The target is a cytochrome c domain-containing protein.

Target sequence: MIRTILLLGAFVVLLSLDRAGEPWTAPPEADRMKDPMAGDPKAAVRGAKVFRSLCWTCHGVEGRGDGPNATVLKVKPADLGSGPVQQQTNGALYWKITHGRGEMASYEQVLSREDRWALAHYIRTLAHP

Starting binder sequence: MPDYIRRNIRLYREFERVAARFAKKHGKDDEEVERNLKLIAHYLSQGNLRGARMDLRAGKKAL

A model of the two together, with the target as the first chain:
């Protein structure tokens, strides 16, 4: 009886790992990128304008992952105010915006370097407990 | 006119109309509109009609 329960528990854990998919991790080099907007009081304001143009349709107007497109995506958009997002460096956020993955588009050819850094600053303002 | 816009001209012109109305309603400046049109053109250049149509529907719902 105990052996059967342990085997079922291990099987469920393995299936959960397979279904969670691969986490999206920026390369370590991104953490060492110098943020050209560090200390710029206008960076988040600039980022807000970019966000309300392009990002809200998936991430929602407050970045909670609840935009109007969220229900038709295969992977739920991240809650940008969440701990896992907020623990990332500005370089890692910039890298992800630059390259995209899956249903999140690369913004390298759409947004200037400055706009992509400004988005990272705006994302900081979305933090919530 | 790039071929990917020409092949999708009705969709692209509808984006232009919706983007202009959205900007007027929500106080967006010309730079914000240009970014939105640039993203849609990028979707079309990649053959991503689904992404383009999803954003069009979202914009229409917010009008």
């Amino acid at each position: 009886m105990i052996r059967t329960i342990l085997l079922l528990g291990a099987f469920v854990v393995l299936l959960s790992l397979d279904r969670a998919g691969e986490p999206w991790t920026a390369p370590p080099e991104a953490d060492r990128m110098k943020d050209p907007m560090a200390g710029d009081p206008k960076a988040a304001v600039r980022g807000a304008k970019v966000f309300r143009s392009l990002c809200w349709t998936c991430h929602g107007v407050e970045g909670r992952g609840d935009g109007p497109n969220a229900t038709v995506l295969k992977v739920k958009p991240a809650d940008l105010g969440s701990g896992p997002v907020q623990q990332q460096t500005n370089g890692a956020l910039y890298w992800k915006i630059t390259h995209g993955r899956g249903e999140m588009a690369s913004y390298e050819q759409v947004l200037s370097r400055e706009d992509r850094w400004a988005l990272a600053h705006y994302i900081r303002t979305l933090a919530h407990p | 006119m790039p071929d990917y816009i020409r092949r999708n001209i009705r969709l692209y012109r509808e984006f232009e109309r919706v983007a202009a109305r959205f900007a007027k309603k929500h106080g967006k400046d010309d730079e914000e509109v240009e970014r939105n049109l640039k993203l849609i053109a990028h979707y079309l250049s990649q053959g991503n009609l689904r992404g383009a149509r999803m954003d069009l529907r979202a914009g229409k719902k917010a009008l």

However plausible they seem, all the structures and binding effects described here were computed, not measured.

Trial 1 modeled K28D+A58M, which appeared to impair binding severely compared with the starting design, the initial reference. The binder's K28, in a loop, had only grazed target R52 and S53, while A58 in helix 3 had nestled against target T57 and P68. The variant could not be placed reliably on the target. Methionine may have been too large for alanine's space, though the charge reversal at position 28 could also have mattered.

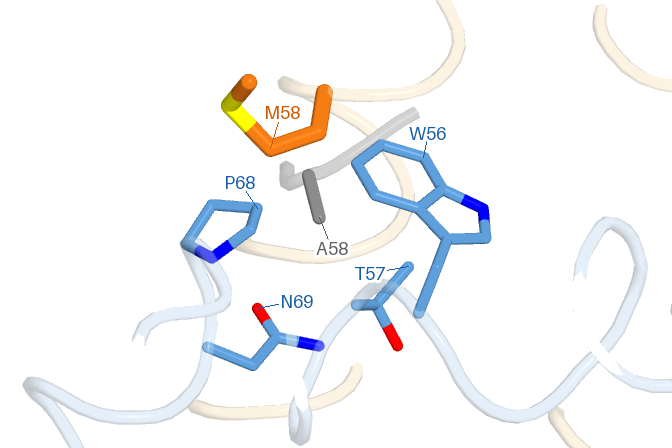
A58M beside target W56, T57, P68 and N69, with the old side chain in gray, the new one in orange and target residues in blue. Only one of the repeated predictions is pictured each time, with dashes for its possible hydrogen bonds; the description keeps to bonds found in a majority of the models.

In trial 2, E32Q+K38T was expected to weaken binding greatly. In the binder's helix 2, E32 had formed a salt bridge with target R52, leaned on K49 and made a backbone hydrogen bond to S53. Binder K38 had rested against target V110. No dependable complex emerged, perhaps because glutamine lacks the charge for that bridge, or because threonine lacks lysine's reach.

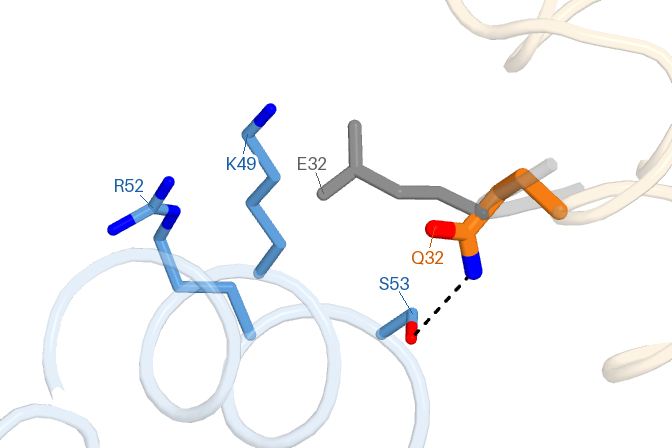
E32Q with target K49, R52 and S53.

For the N36L+A62Y variant of trial 3, the interface was predicted to bind far worse. The binder's N36, in helix 2, had hydrogen-bonded to the backbone of target S53, and A62 in helix 3 had touched target W56. Leucine's side chain cannot make that bond, and tyrosine needs much more room than alanine. With no trustworthy bound structure, either explanation remained possible.

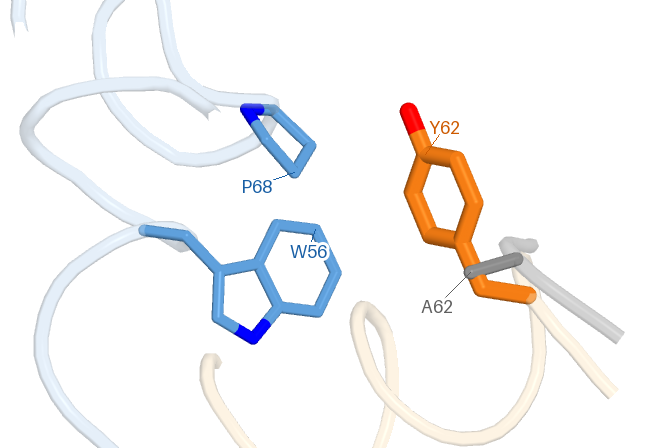
A62Y near target W56 and P68.

Trial 4's L39V+A58M mutant was predicted to bind much less avidly than the reference, and its position on the target was unresolved. Binder L39 had reached from helix 2 into a hydrophobic patch formed by target L54, Y107 and V110. The shorter valine may have left a gap there, while methionine may have crowded target T57 and P68.

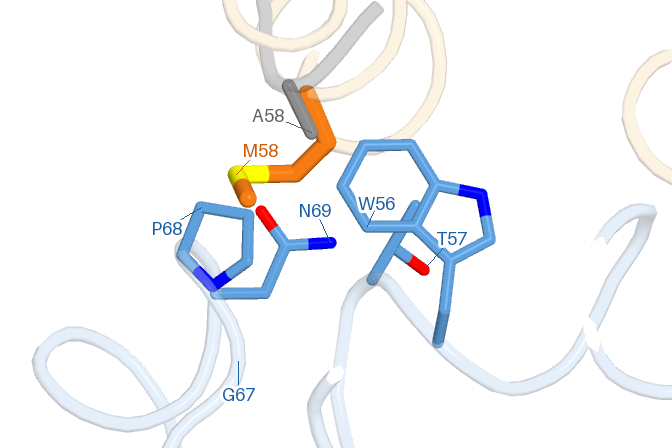
A58M, laid onto the earlier design's pose, with target W56, T57, G67, P68 and N69.

Trial 5, F22Y+A62L: computed binding deteriorated sharply versus the reference. The binder's F22, in helix 1, and A62 had both lain against target W56. Each edit added bulk beside that tryptophan, which may have spoiled the fit, but the complex was too uncertain to show new contacts.

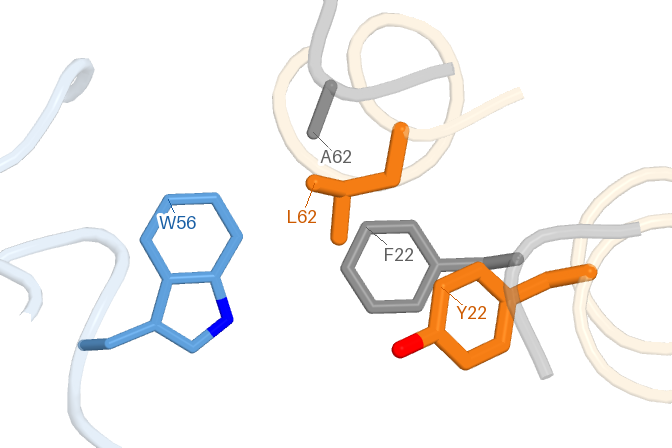
A62L and F22Y around target W56.

With D55E in trial 6, the prediction was that the target would be held far more tightly. In helix 3, the binder's D55 had hydrogen-bonded to target T57 and N69. Glutamate gave up the bond to N69, kept the one to T57 and also packed against that threonine. Its extra methylene probably allowed a better fit without changing the charge. Elsewhere, binder E31 gained a salt bridge with target K49 and binder E32 settled against target S53, while binder L39 lost touch with target Y107. The D55E variant became the reference.

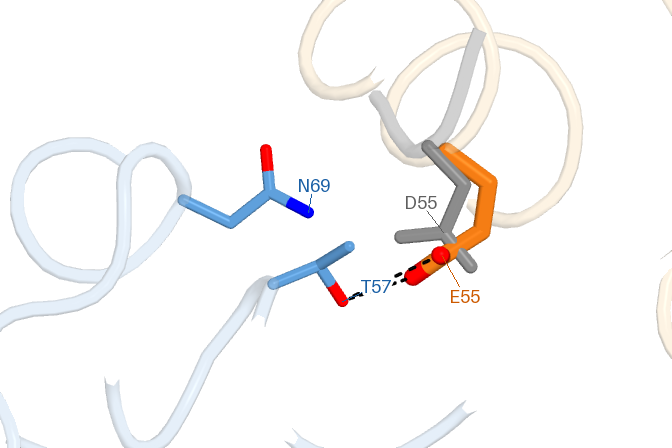
D55E with target T57 and N69.

Trial 7 modeled H26M+E55M, and the pair appeared to impair binding badly, leaving no credible bound arrangement. Binder H26, in helix 1, had made no lasting contact with the target. That suggested the loss of binder E55's hydrogen bond to target T57 as the likelier cause, since methionine offers length without a polar tip, but the edits were not separated.

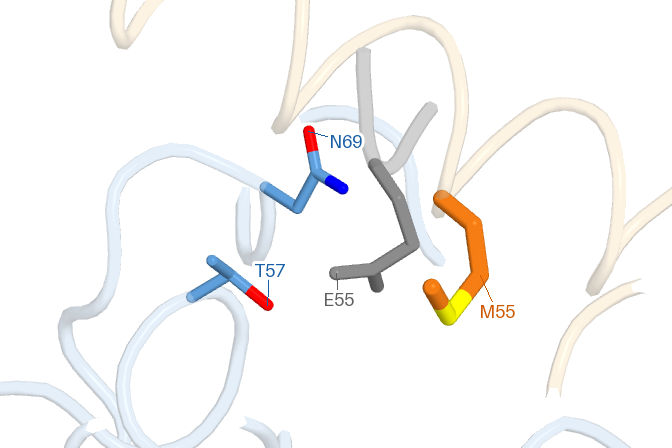
E55M beside target T57 and N69.

D29Y+A62L, in trial 8, was expected to weaken binding substantially. The binder's loop residue D29 had formed a salt bridge with target K49, which a neutral tyrosine cannot reproduce. Leucine also put a larger side chain where binder A62 had met target W56. Either could have contributed, as the variant found no well-defined position on the target.

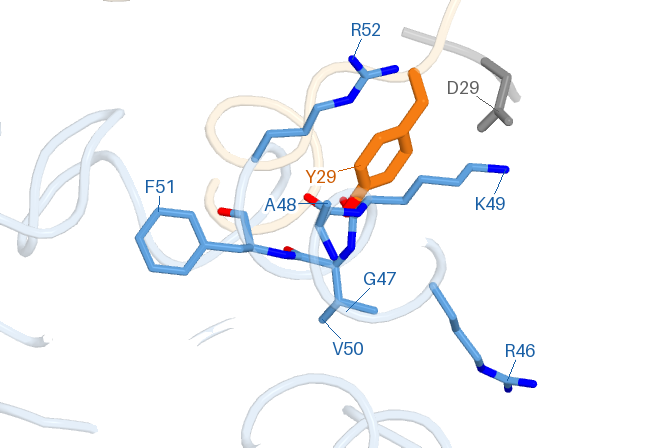
D29Y, laid onto the earlier design's pose, with target residues R46 through R52, including K49.

For Y43T+E55D in trial 9, the modeled interface bound far worse, and its geometry was unreliable. Binder Y43, in helix 2, had lain against target A105, a contact threonine might be too short to make. Returning to aspartate also undid the favorable edit of trial 6, which plausibly explained at least part of the decline.

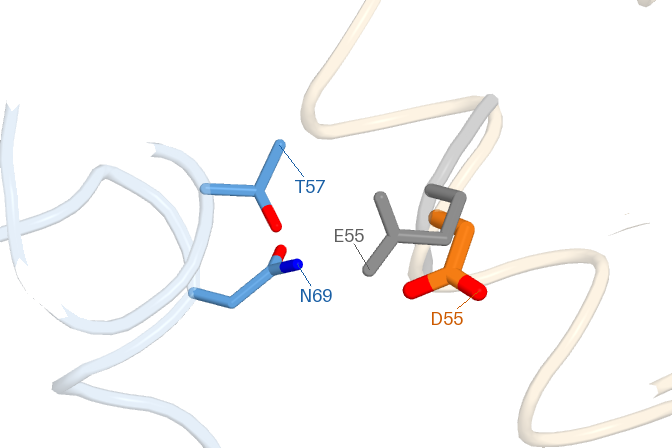
E55D, laid onto the earlier design's pose, with target T57 and N69.

The N36S+G59F mutant of trial 10 was predicted to bind more avidly than the reference. Serine preserved the hydrogen bond from binder position 36 to the backbone of target S53. In helix 3, binder G59 had made no stable contact, whereas phenylalanine lay against target W56 and T57. Around target S53, binder R35 gained packing and binder E32 traded packing for a backbone hydrogen bond. Burying surface under the new aromatic ring was an appealing explanation, although neither edit was tested alone. Both joined D55E in the reference.

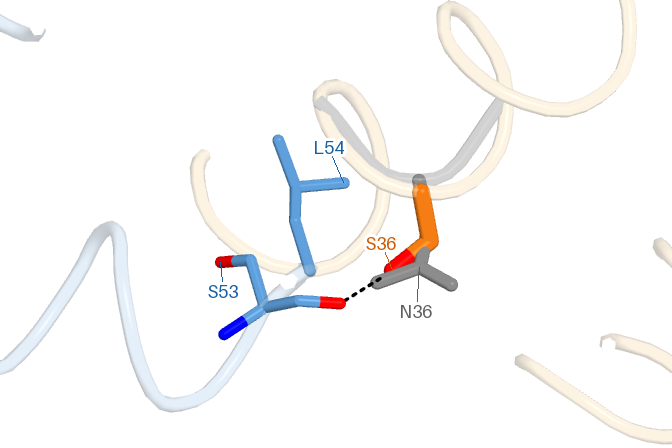
N36S with target S53 and L54.

Trial 11, K28L+I40M: predicted binding improved over the reference. Leucine in the binder's loop only brushed target R52, as lysine had, and binder position 40 in helix 2 had no persistent target contact before or after. Binder L39 did regain its contact with target Y107, hinting at an indirect shift, but the edited residues' own contacts did not explain the gain. Both edits were carried forward.

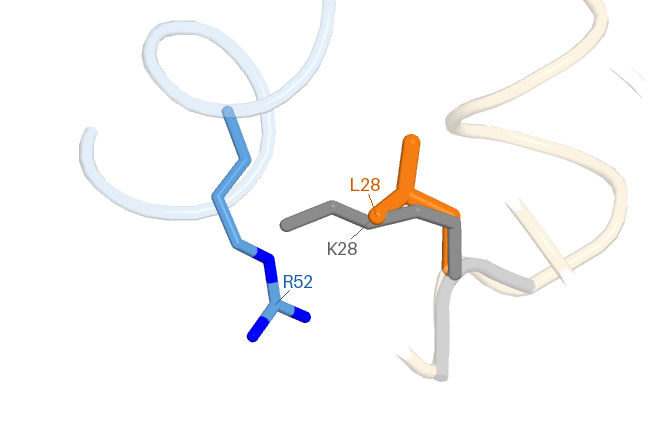
K28L near target R52.

Were trial 12's E55Y adopted, the target was expected to be held about equally tightly. Tyrosine still packed against target T57 but hydrogen-bonded to the backbone of target S53 instead, and binder K38 gained a hydrogen bond to the backbone of target V110. Position 55 thus seemed to need reach and a hydrogen-bonding tip more than a negative charge. The reference kept glutamate.

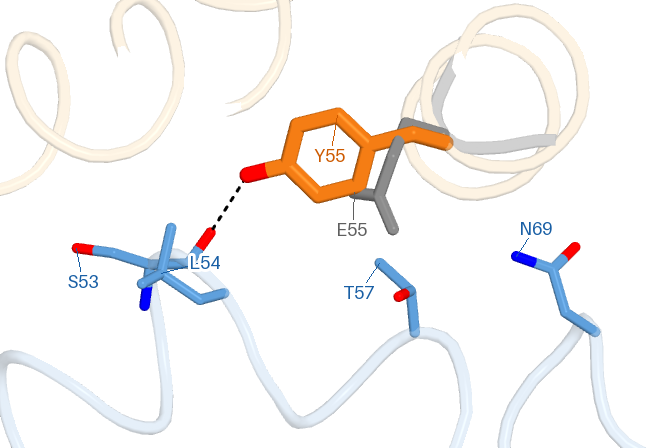
E55Y with target S53, L54, T57 and N69.

Trial 13 modeled E32S, which appeared to leave binding essentially unaffected. Serine retained the backbone hydrogen bond to target S53 but lost the salt bridge with R52 and the packing against K49. Binder E31 also lost its bridge to target K49, and binder M54 its backbone hydrogen bond to target N69, while binder R35 gained contact with target L111. The charge at position 32 therefore looked dispensable here, making its loss a doubtful explanation for trial 2. The reference was unchanged.

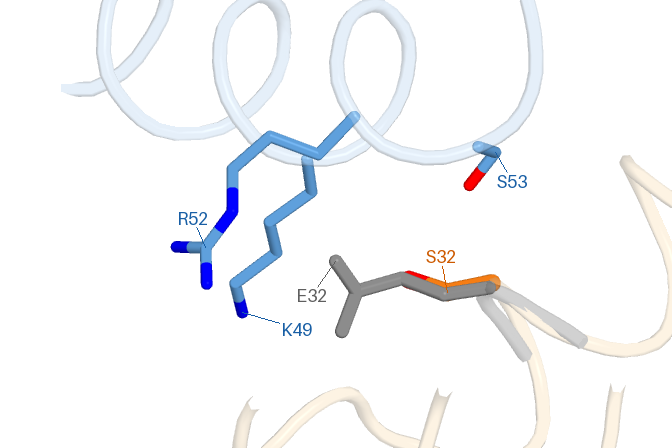
E32S beside target K49, R52 and S53.

In trial 14, F22W+L39W was expected to leave binding much as it was. Binder W22 kept the contact with target W56 and reached V61, while binder W39 covered target A105 as well as L54, Y107 and V110. New hydrogen bonds linked binder R35 to target S53 and binder E55 to target N69. However, R35 lost its salt bridge with target D115, along with its proximity to the like-charged target R46, and binder M54 lost its backbone bond to target N69. The gains and losses may have canceled, and neither edit was kept.

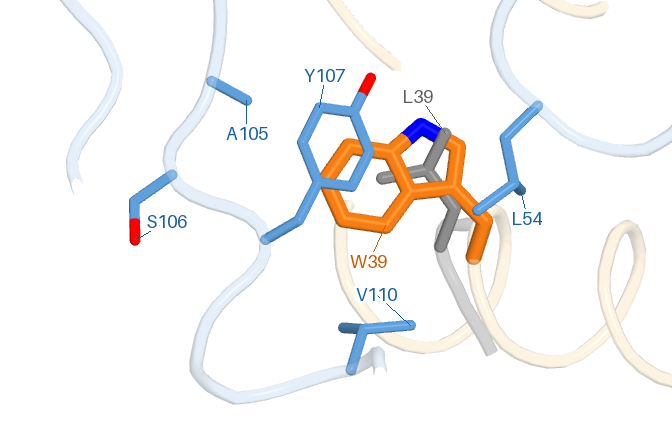
L39W with target L54, A105, S106, Y107 and V110.

For trial 15's R35Y+R57I variant, the interface was predicted to bind about as well as before. In helix 2, binder R35 had touched target V50 and S53 and formed a salt bridge with D115, at the price of sitting near the positive R46. Tyrosine avoided that repulsion, hydrogen-bonded to D115 and extended the packing to target L54, L111 and D115, apparently an even trade. In helix 3, binder R57 had only skimmed target V72, and isoleucine made no consistent contact. The reference stayed as it was.

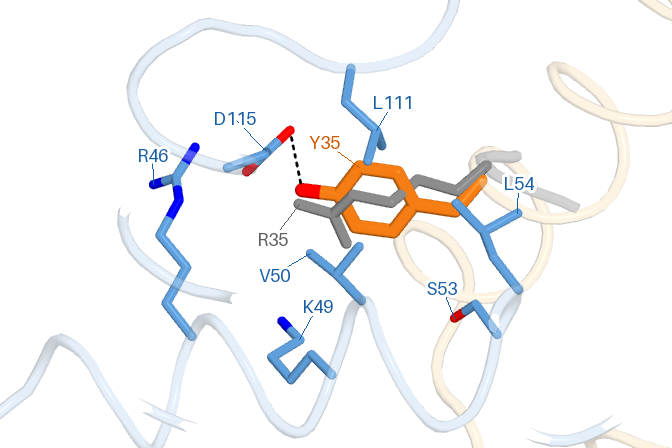
R35Y among target R46, V50, S53, L54, L111 and D115.

The A58N mutant in trial 16 was predicted to bind far less avidly than the reference, with no convincing placement on the target. Here the effect belonged to a single edit. Alanine's methyl group had fitted against target T57 and P68, and the larger, polar asparagine probably could not. Together with the paired trials containing A58M, this suggested a site with little room to spare.

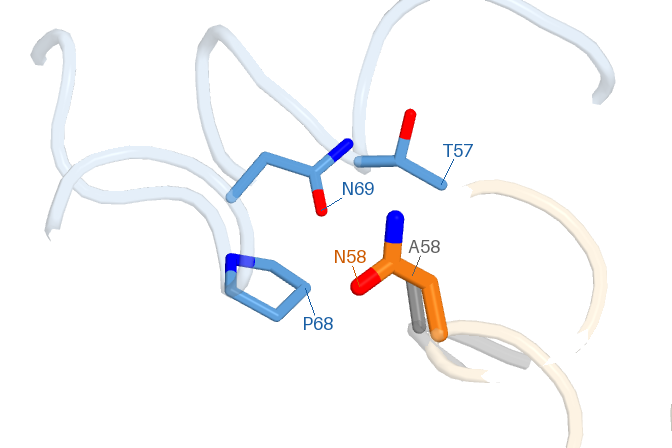
A58N beside target T57, P68 and N69.

Trial 17, E32W+R35Y: modeled binding deteriorated steeply versus the reference. Tryptophan gave up the salt bridge to target R52 and the contact with K49, instead packing against and hydrogen-bonding to R52 and S53. Tyrosine made the same contacts as in trial 15. Although binder E31 gained packing against target K49, binder S36 and M54 lost their hydrogen bonds to target S53 and N69, respectively, and binder L39 parted from target V110. Since R35Y had been tolerated in another pairing, the bulky tryptophan may have unsettled the wider interface.

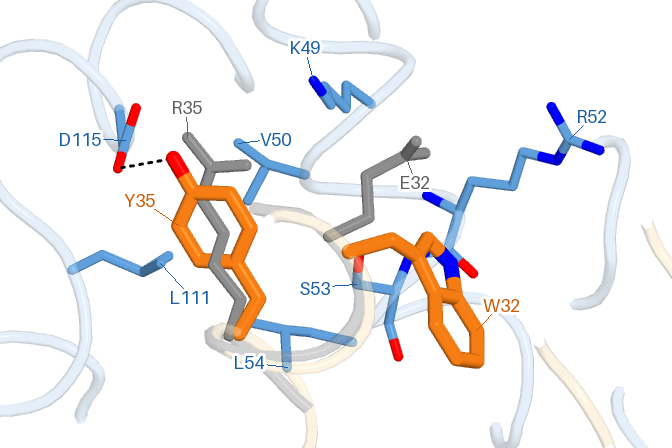
R35Y and E32W with target K49, V50, R52, S53, L54, L111 and D115.

Were R35H+A62R adopted in trial 18, the target was expected to be held much more weakly. Histidine touched target L54 and L111 instead of V50 and S53, and replaced the salt bridge to D115 with a hydrogen bond. Arginine at binder position 62 still met target W56. Binder E55 gained a hydrogen bond to target N69, while binder E32 lost its backbone bond to target S53. These contacts did not reveal which edit caused so large a drop, and neither was kept.

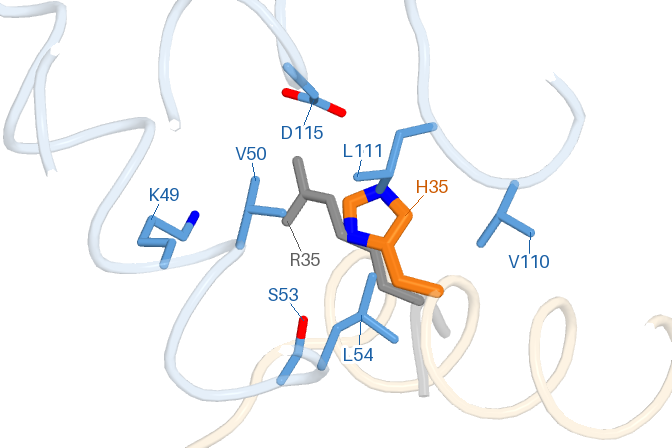
R35H among target V50, S53, L54, L111 and D115.

The best design overall was the reference established in trial 11. It carried K28L+N36S+I40M+D55E+G59F and was predicted to bind far better than the start, with a confidently modeled interface.

Final binder sequence: MPDYIRRNIRLYREFERVAARFAKKHGLDDEEVERSLKLMAHYLSQGNLRGARMELRAFKKAL

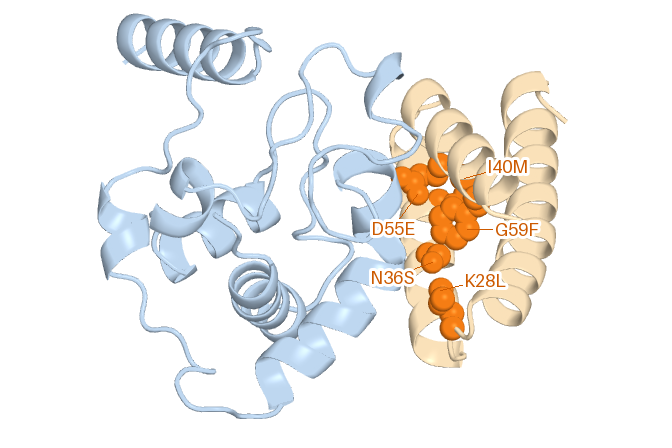
The whole final complex, with the target in pale blue, the binder in pale orange and side chains that differ from the start as orange spheres.

For this target, the predictions favored a close fit around its W56, T57 and P68. Binder position 55 did best with a long side chain able both to pack and to hydrogen-bond, either glutamate or tyrosine. The best design combined this with aromatic rings at 22 and 59 and small alanines at 58 and 62. Nearby, binder M54 covered target N69, V72 and L73, and binder R50 paired with target E103, though neither was varied.

Along binder helix 2, the predictions favored a sizable hydrophobic residue at 39, leucine or tryptophan, against target L54, Y107 and V110. They also supported a small polar residue at 36 to bond with the backbone of target S53, and arginine or tyrosine at 35 to reach target D115. The binder's acidic D29, E31 and E32 complemented target K49 and R52, although serine served as well at 32.

The clearest thing to avoid was enlarging binder A58. Aspartate at 55 was also disfavored. Larger residues at 62, tryptophan at 32, valine at 39 and methionine at 55 all accompanied much weaker predicted binding, but only in paired edits, so those warnings were less certain.